# Mutating a minibinder against a Pantoea endonuclease domain-containing protein

The target is an endonuclease domain-containing protein from Pantoea.

Target sequence: MILNAKQLIEHKQNLFVTQNGVCALTGIQLNNFSSSHLDHDHILDGQEAGRCRGLLLPNANVLEGRIKHQFIKSGLKDKIDYLDFLKRLVVYLETDYTNNPIHPKLIPDLVKRFSRLSLQQMKQQLTELSLDSDGSKKELVKKYRTYLRQNYGISKKN

Starting minibinder: SFEEIVRQYLREIREAAEKTEDPEVAREFLSTLDELYVAMENDGDSEEEMKLVRKAKRIVERRLRRLERRAAR

Folding the sequences together gives this model.
């Protein structure tokens, strides 16, 4: 049955209680039921048409919509089902890759992160690595990069 | 009463819309108000109650437009 206005408000109140006051998608606490998003299936035909799902944080609902939009905009919607893509993404990211080789971008990315530190922070990190910490920021960045190349076993040309 | 419930419901949504800095979230609050309005239209609810929702929608619309102008800069 389609909710009337009173039933709509009551359904949100009921969902707030049954969801223990948290977003059905993220588990993050909701502010109140009124400002929470009552999600529904937008399909127009079949048994699922228009069915309410749960209360979501407005931010969470916006984010899911943005993800779906970017999926469509990438052109993948014509190649793989959206839910299949999401399931595959989760499996892909959860896989243990610790036995794989390390990508060469790690070193310049670590250097970039280090280069944003203050001089005092640089000295502290080098000291924690038992490295000489004297010098300018530029000199300390070079010392850190040299350490990384040695630590990851990068050889100069033979 | 139902009118009192509606007034509190609208107030909480309006207050949330005033706090957000994200125009997409403000647009979600506007959608939430529209859903109540549609339900009232389906019910044939009184014009007085429907006026309350329309007023709340105008307030949230003004907030949304302000946020959109800030984002365009």

Every structure and every effect on binding described here was computed, not measured in an experiment.

## Step 1: E24Y/D43L

E24Y/D43L was predicted to weaken binding severely. In the starting design, our reference, Glu24 had rested against the target's Val62 and Arg66, while Asp43 had met target Asn4 and hydrogen-bonded to the Ala5 backbone. With both acids replaced, the model could not place the binder reliably, and either loss might have been responsible.

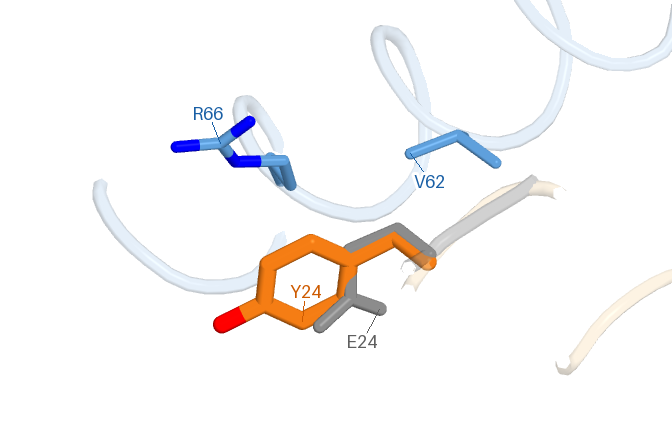
E24Y beside target Val62 and Arg66, with the old side chain in gray, the new one in orange and the target's residues in blue. Dashes in these pictures mark polar contacts in a single prediction; the description keeps to bonds found in a majority of the models.

## Step 2: L36I/M40W

The modelled interface deteriorated with L36I/M40W. Ile36 kept leucine's contacts with target Ala5, Leu8 and Ile9, and Trp40 leaned on Ala5, which methionine had only grazed. However, binder Phe2 lost target Ala5 and binder Ile5 lost target Ile9, suggesting that the new shapes nudged the first helix away.

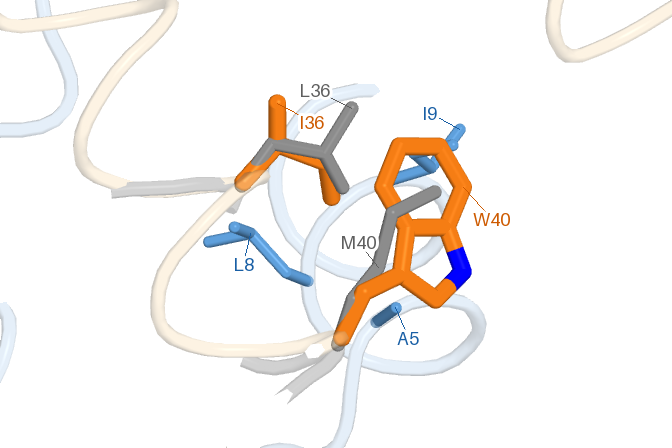
L36I/M40W with target Ala5, Leu8 and Ile9.

## Step 3: D22P/D45E

D22P/D45E left predicted binding essentially unchanged. Proline gave up Asp22's salt bridge to target Arg66, Glu45 made no lasting contact, and binder Val25 picked up target Pro58. The bridge from this loop therefore looked dispensable, and the reference stayed.

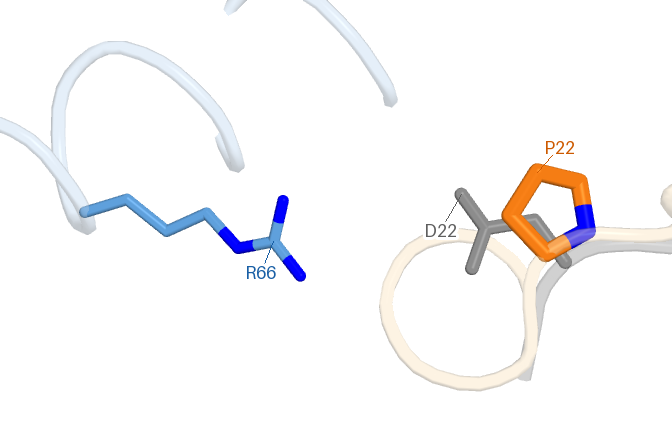
D22P near target Arg66.

## Step 4: E12F/F29W

E12F/F29W was expected to reduce affinity. Phe12 still lay against target Asn32 and Ser34 but lacked glutamate's hydrogen bond to Ser34. Trp29 kept target Ser35 and Pro58 and added a hydrogen bond to the Ser35 backbone. Other contacts appeared too, so the loss was hard to explain, though phenylalanine may have suited this polar loop poorly.

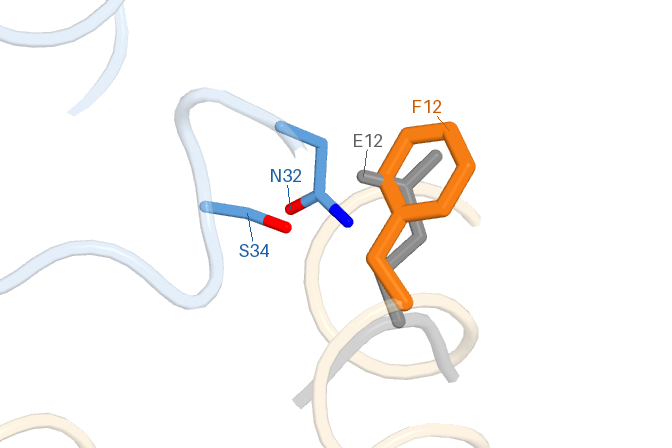
E12F with target Asn32 and Ser34.

## Step 5: I5M/E24D

I5M/E24D was predicted to strengthen binding and became the reference. The longer, flexible Met5 reached target Lys6 as well as Ile9. Asp24 kept target Val62 and turned a simple contact with Arg66 into a salt bridge, perhaps because the shorter acid positioned its charge better. Either mutation could have helped, even as binder Leu36 slipped off target Leu8.

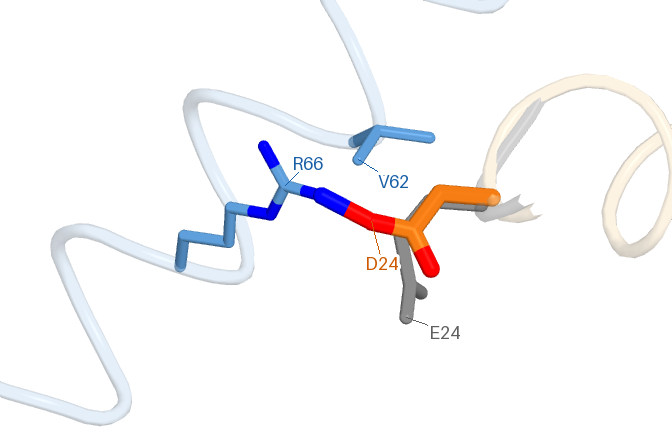
E24D with target Val62 and Arg66.

## Step 6: D22E/A39Y

Expected affinity hardly moved with D22E/A39Y, and neither mutation was kept. Residue 22 only skimmed target Arg66 before and after. Tyr39 reached target Leu8 where alanine had met Ala5, while binder Leu36 lost target Ala5 and Ile9. The ring seemed to trade one hydrophobic contact for another.

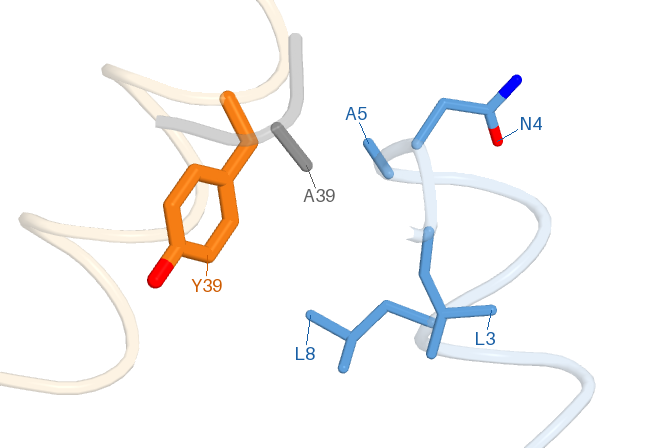
A39Y with target Leu3, Asn4, Ala5 and Leu8.

## Step 7: Y9W/D24I

By the model, Y9W/D24I was far less likely to bind, and no dependable arrangement emerged. Tyr9 had nestled among target Ile9, Lys12, Phe33 and Ser34, hydrogen-bonding to Lys12. Tryptophan may have been too large there, and isoleucine could not replace Asp24's salt bridge to target Arg66.

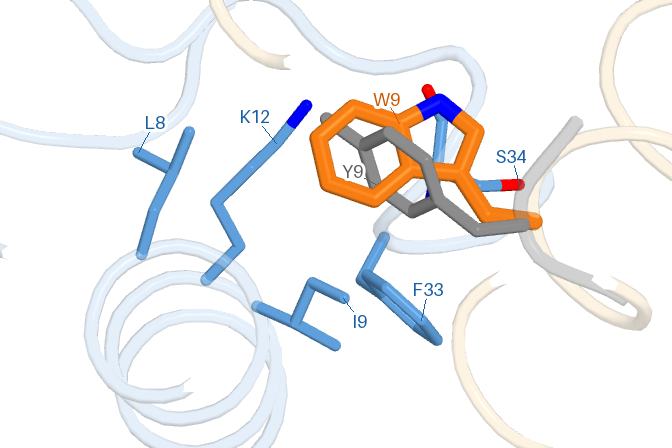
Y9W with target Leu8, Ile9, Lys12, Phe33 and Ser34.

## Step 8: F2V/D43E

F2V/D43E was predicted to weaken binding. The smaller Val2 held target Lys6 but lost Ala5. Glu43 stayed beside target Asn4 but dropped the hydrogen bond to the Ala5 backbone, plausibly because its extra carbon overshot. New contacts from binder Leu36 and Ala39 apparently did not compensate.

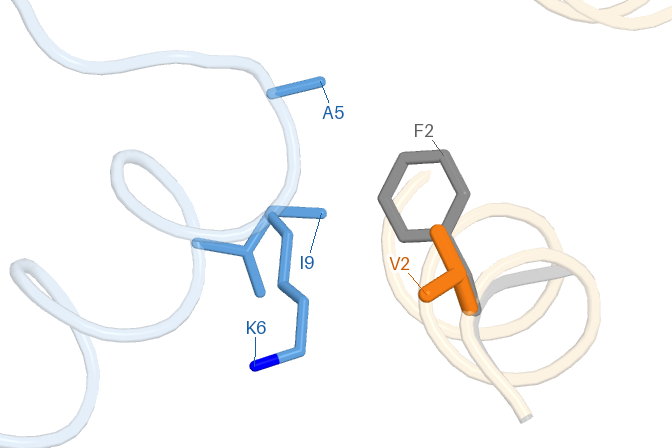
F2V with target Ala5, Lys6 and Ile9.

## Step 9: E35V/L36T

With E35V/L36T, the modelled interface deteriorated sharply. Leu36 had covered target Ala5 and Ile9, whereas the smaller, polar threonine only brushed Leu8. Binder Asp43 also lost its backbone hydrogen bond. Residue 35 was marginal as either glutamate or valine, so leucine's removal seemed the likelier cause.

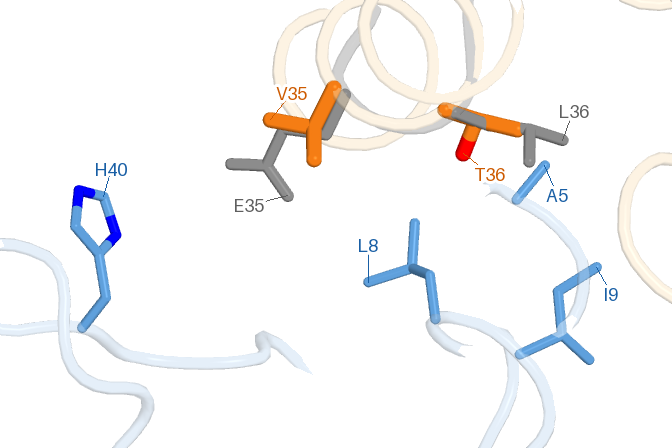
L36T/E35V with target Ala5, Leu8, Ile9 and His40.

## Step 10: Y9F/D24F

Y9F/D24F was expected to reduce affinity greatly. Phe9 kept tyrosine's neighbours but, lacking the hydroxyl, lost the hydrogen bond to target Lys12. Phe24 lay against target Val62 and Arg66 without a salt bridge. Both mutations removed a polar interaction, and this step alone could not separate them.

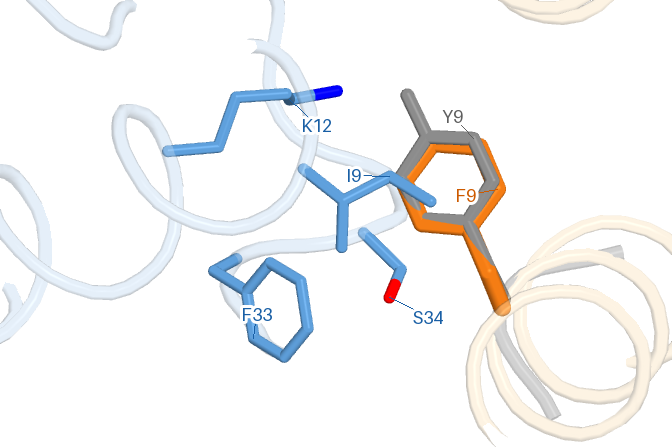
Y9F with target Ile9, Lys12, Phe33 and Ser34.

## Step 11: I13K/M40F

I13K/M40F made the design much less likely to bind, by the model, leaving its placement uncertain. Ile13 had sat against target Ser34, and Met40 had only grazed target Ala5. Lysine may have brought unwelcome charge near target Lys12, or the ring at 40 may have crowded the interface.

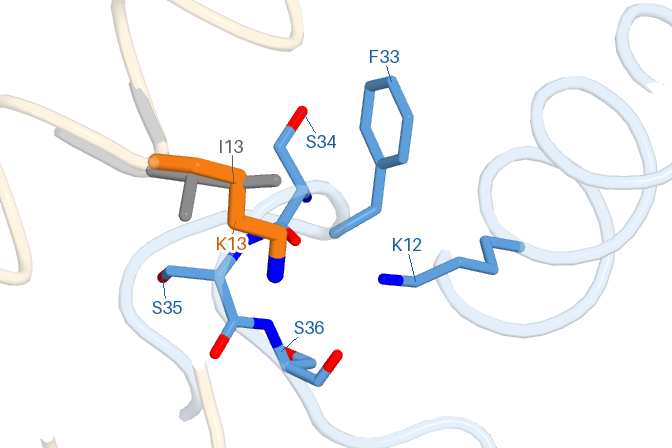
I13K laid onto the earlier design's pose, with target Lys12, Phe33, Ser34, Ser35 and Ser36.

## Step 12: I13M/E35L

Binding was predicted to weaken with I13M/E35L. Met13 extended from target Ser34 to Ser35, and Leu35 settled against target Leu8, which glutamate had hardly reached. Binder Tyr9, however, no longer pressed against target Lys12. The added hydrophobic contacts may have come at the expense of that ring's fit.

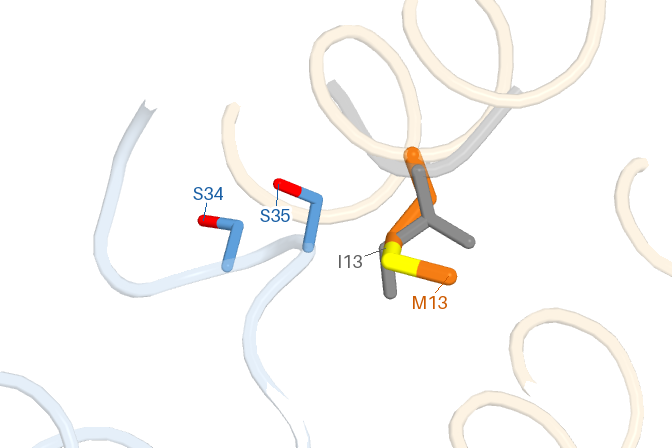
I13M with target Ser34 and Ser35.

## Step 13: Y9F/E28N

Y9F/E28N had no clear effect on predicted binding, so the reference stood. Phe9 again lost the hydrogen bond to target Lys12. Asn28 kept glutamate's hydrogen bond to target His37 and lay against His37 and Pro58, but gave up Asn61 and Val62. Unless Asn28 masked a cost, tyrosine's hydroxyl mattered little, implicating D24F in step 10.

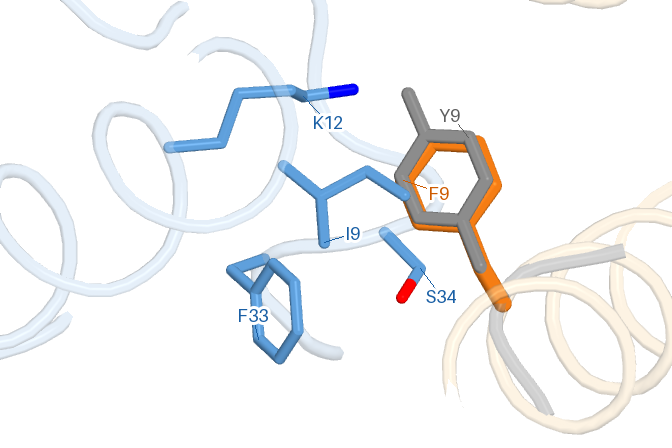
Y9F among target Ile9, Lys12, Phe33 and Ser34.

## Step 14: T32V/L36H

T32V/L36H was expected to reduce affinity drastically, and the model found no convincing complex. Thr32 had only skimmed target Lys12 and Ser34, whereas Leu36 had covered target Ala5 and Ile9. A polar histidine on that hydrophobic patch was the more plausible problem.

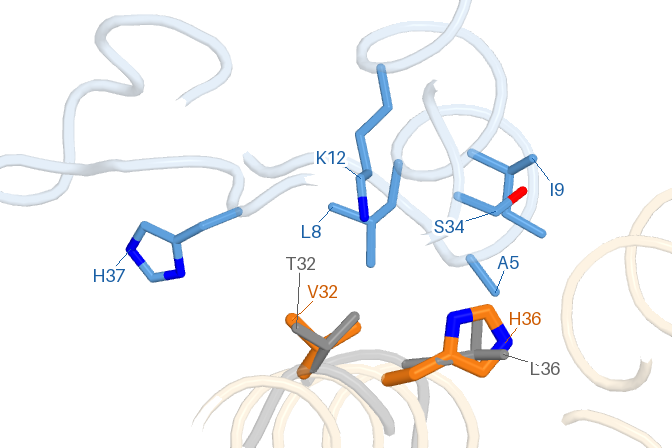
L36H/T32V laid onto the earlier design's pose, with target Ala5, Leu8, Ile9, Lys12, Ser34 and His37.

## Step 15: V6F/D24S

The modelled interface worsened with V6F/D24S. Ser24 kept target Val62 but offered Arg66 a neutral hydrogen bond in place of a salt bridge, probably a poorer match. Phe6 found no stable partner where valine had brushed target Ile9, and binder Phe2 lost target Ala5.

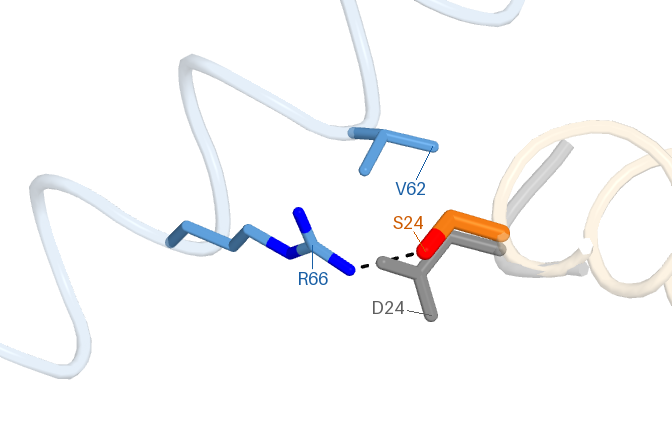
D24S with target Val62 and Arg66.

## Step 16: Y9H/I13Y

Y9H/I13Y was predicted to weaken binding substantially. His9 lost target Phe33 and hydrogen-bonded to Ser34 instead of Lys12, while Tyr13 met Ser34 as isoleucine had. Farther away, binder Asp24 lost target Val62 and binder Phe29 lost target Ser35. A smaller ring beside a bulkier neighbour may have shifted the whole binder.

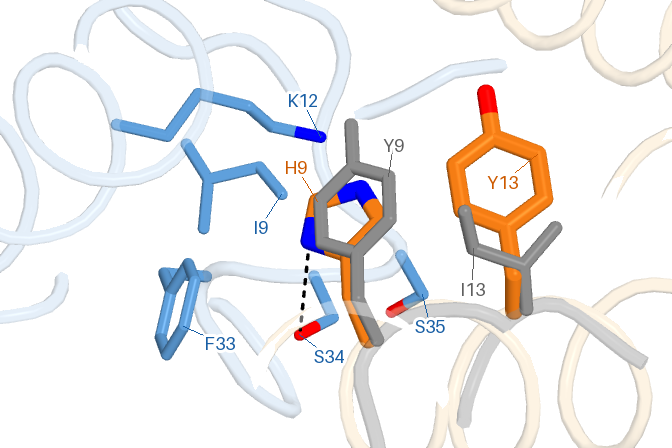
Y9H/I13Y with target Ile9, Lys12, Phe33, Ser34 and Ser35.

## Step 17: F2Y/F29H

F2Y/F29H was expected to enhance affinity and was carried forward as the reference. Tyr2 met target Ala5 and Lys6, and His29 met target Ser35 and Pro58, just as the phenylalanines had. The contacts did not explain the gain, though more polar rings might suit these partly polar surroundings.

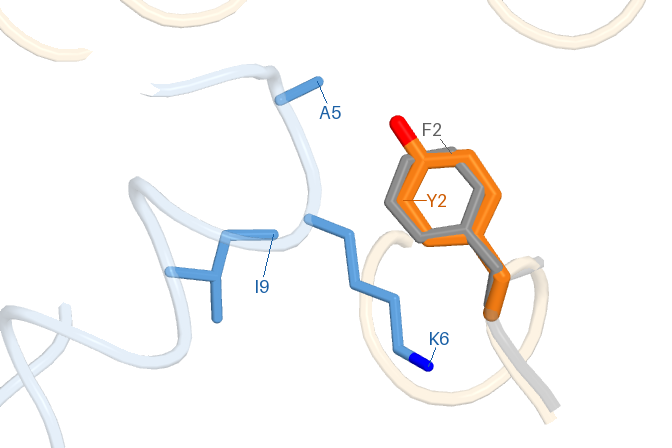
F2Y with target Ala5, Lys6 and Ile9.

## Step 18: E35G/L36V

By the model, E35G/L36V was far less likely to bind. Val36 reached target Leu8 but lost Ala5 and Ile9, and binder Asp43's backbone hydrogen bond vanished, although binder Asp22 regained its bridge to target Arg66. Valine was probably too short, and glycine may also have loosened the helix.

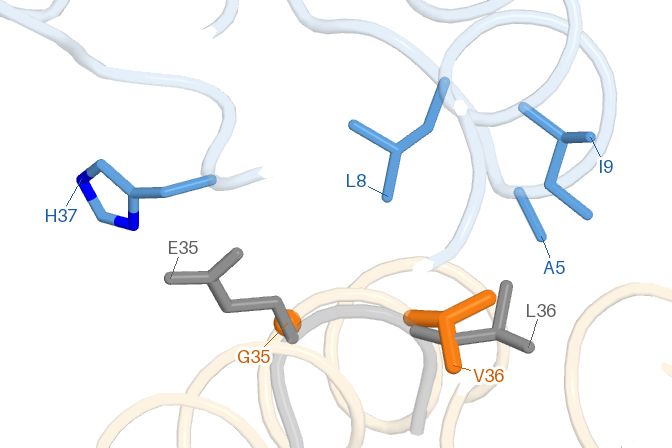
L36V/E35G with target Ala5, Leu8, Ile9 and His37.

## Step 19: E28D/E35H

The modelled interface improved with E28D/E35H, which became the reference. Asp28 preserved the hydrogen bonds to target His37 and Asn61 and the contact with Val62, while tucking against His37 and Pro58. His35 only skirted target Leu8, His37, Leu38 and His40, and binder Leu36 regained Leu8. The snugger acid may have helped, though it was not tested alone. The gain came despite binder Arg27 approaching the like-charged target Arg66 and binder Glu12 losing target Asn32.

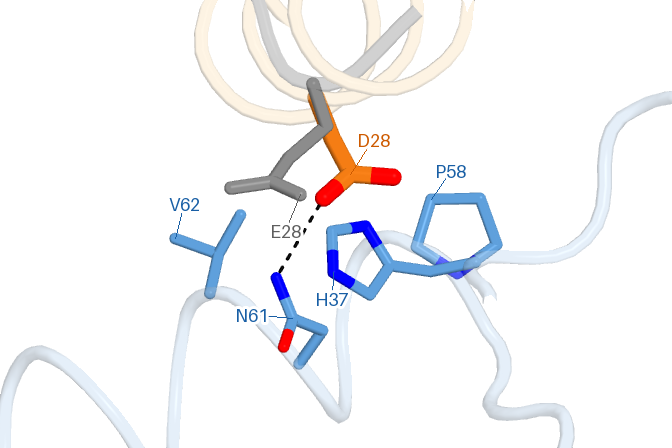
E28D with target His37, Pro58, Asn61 and Val62.

## The final design

The best design combined I5M/E24D, F2Y/F29H and E28D/E35H. It was predicted to bind far more strongly than the start, with a confidently modelled interface.

Final minibinder: SYEEMVRQYLREIREAAEKTEDPDVARDHLSTLDHLYVAMENDGDSEEEMKLVRKAKRIVERRLRRLERRAAR

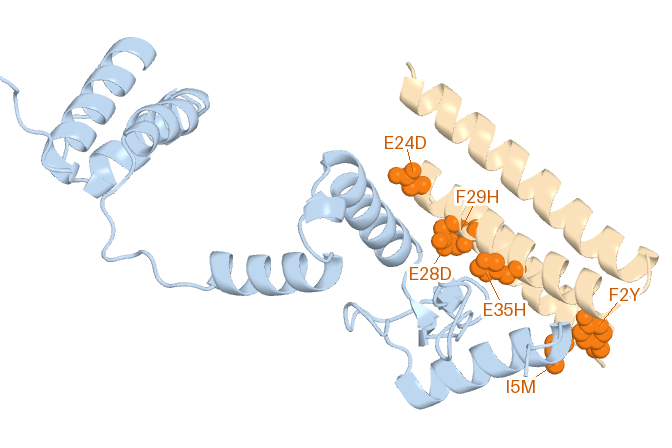
The final complex, with the target in pale blue, the binder in pale orange and side chains that differ from the start as orange spheres.

## What this target wants from a binder

Mutations always came in pairs, so preferences at single positions are inferences. Against the target's Ala5, Leu8 and Ile9, the predictions favor leucine at binder position 36; every design that replaced it fared worse. Nearby, they favor tyrosine at 2 and methionine at 5 against target Lys6 and its neighbours, and aspartate at 43 to reach the Ala5 backbone.

Between target Ile9, Lys12, Phe33 and Ser34, they favor tyrosine at binder position 9, with phenylalanine apparently tolerated. Binder Glu12 and Ile13 complete the contact with target Ser34, and binder His29 suits target Ser35 and Pro58.

Short acids are favored along the second helix: binder Asp24 to pair with target Arg66, and binder Asp28 to hydrogen-bond to target His37 and Asn61.

The predictions argue against uncharged residues at binder position 24, especially bulky hydrophobic ones, against smaller, polar or beta-branched residues at 36, and against large rings at 40. Extra contacts alone were no guarantee of better predicted binding when established ones were disturbed.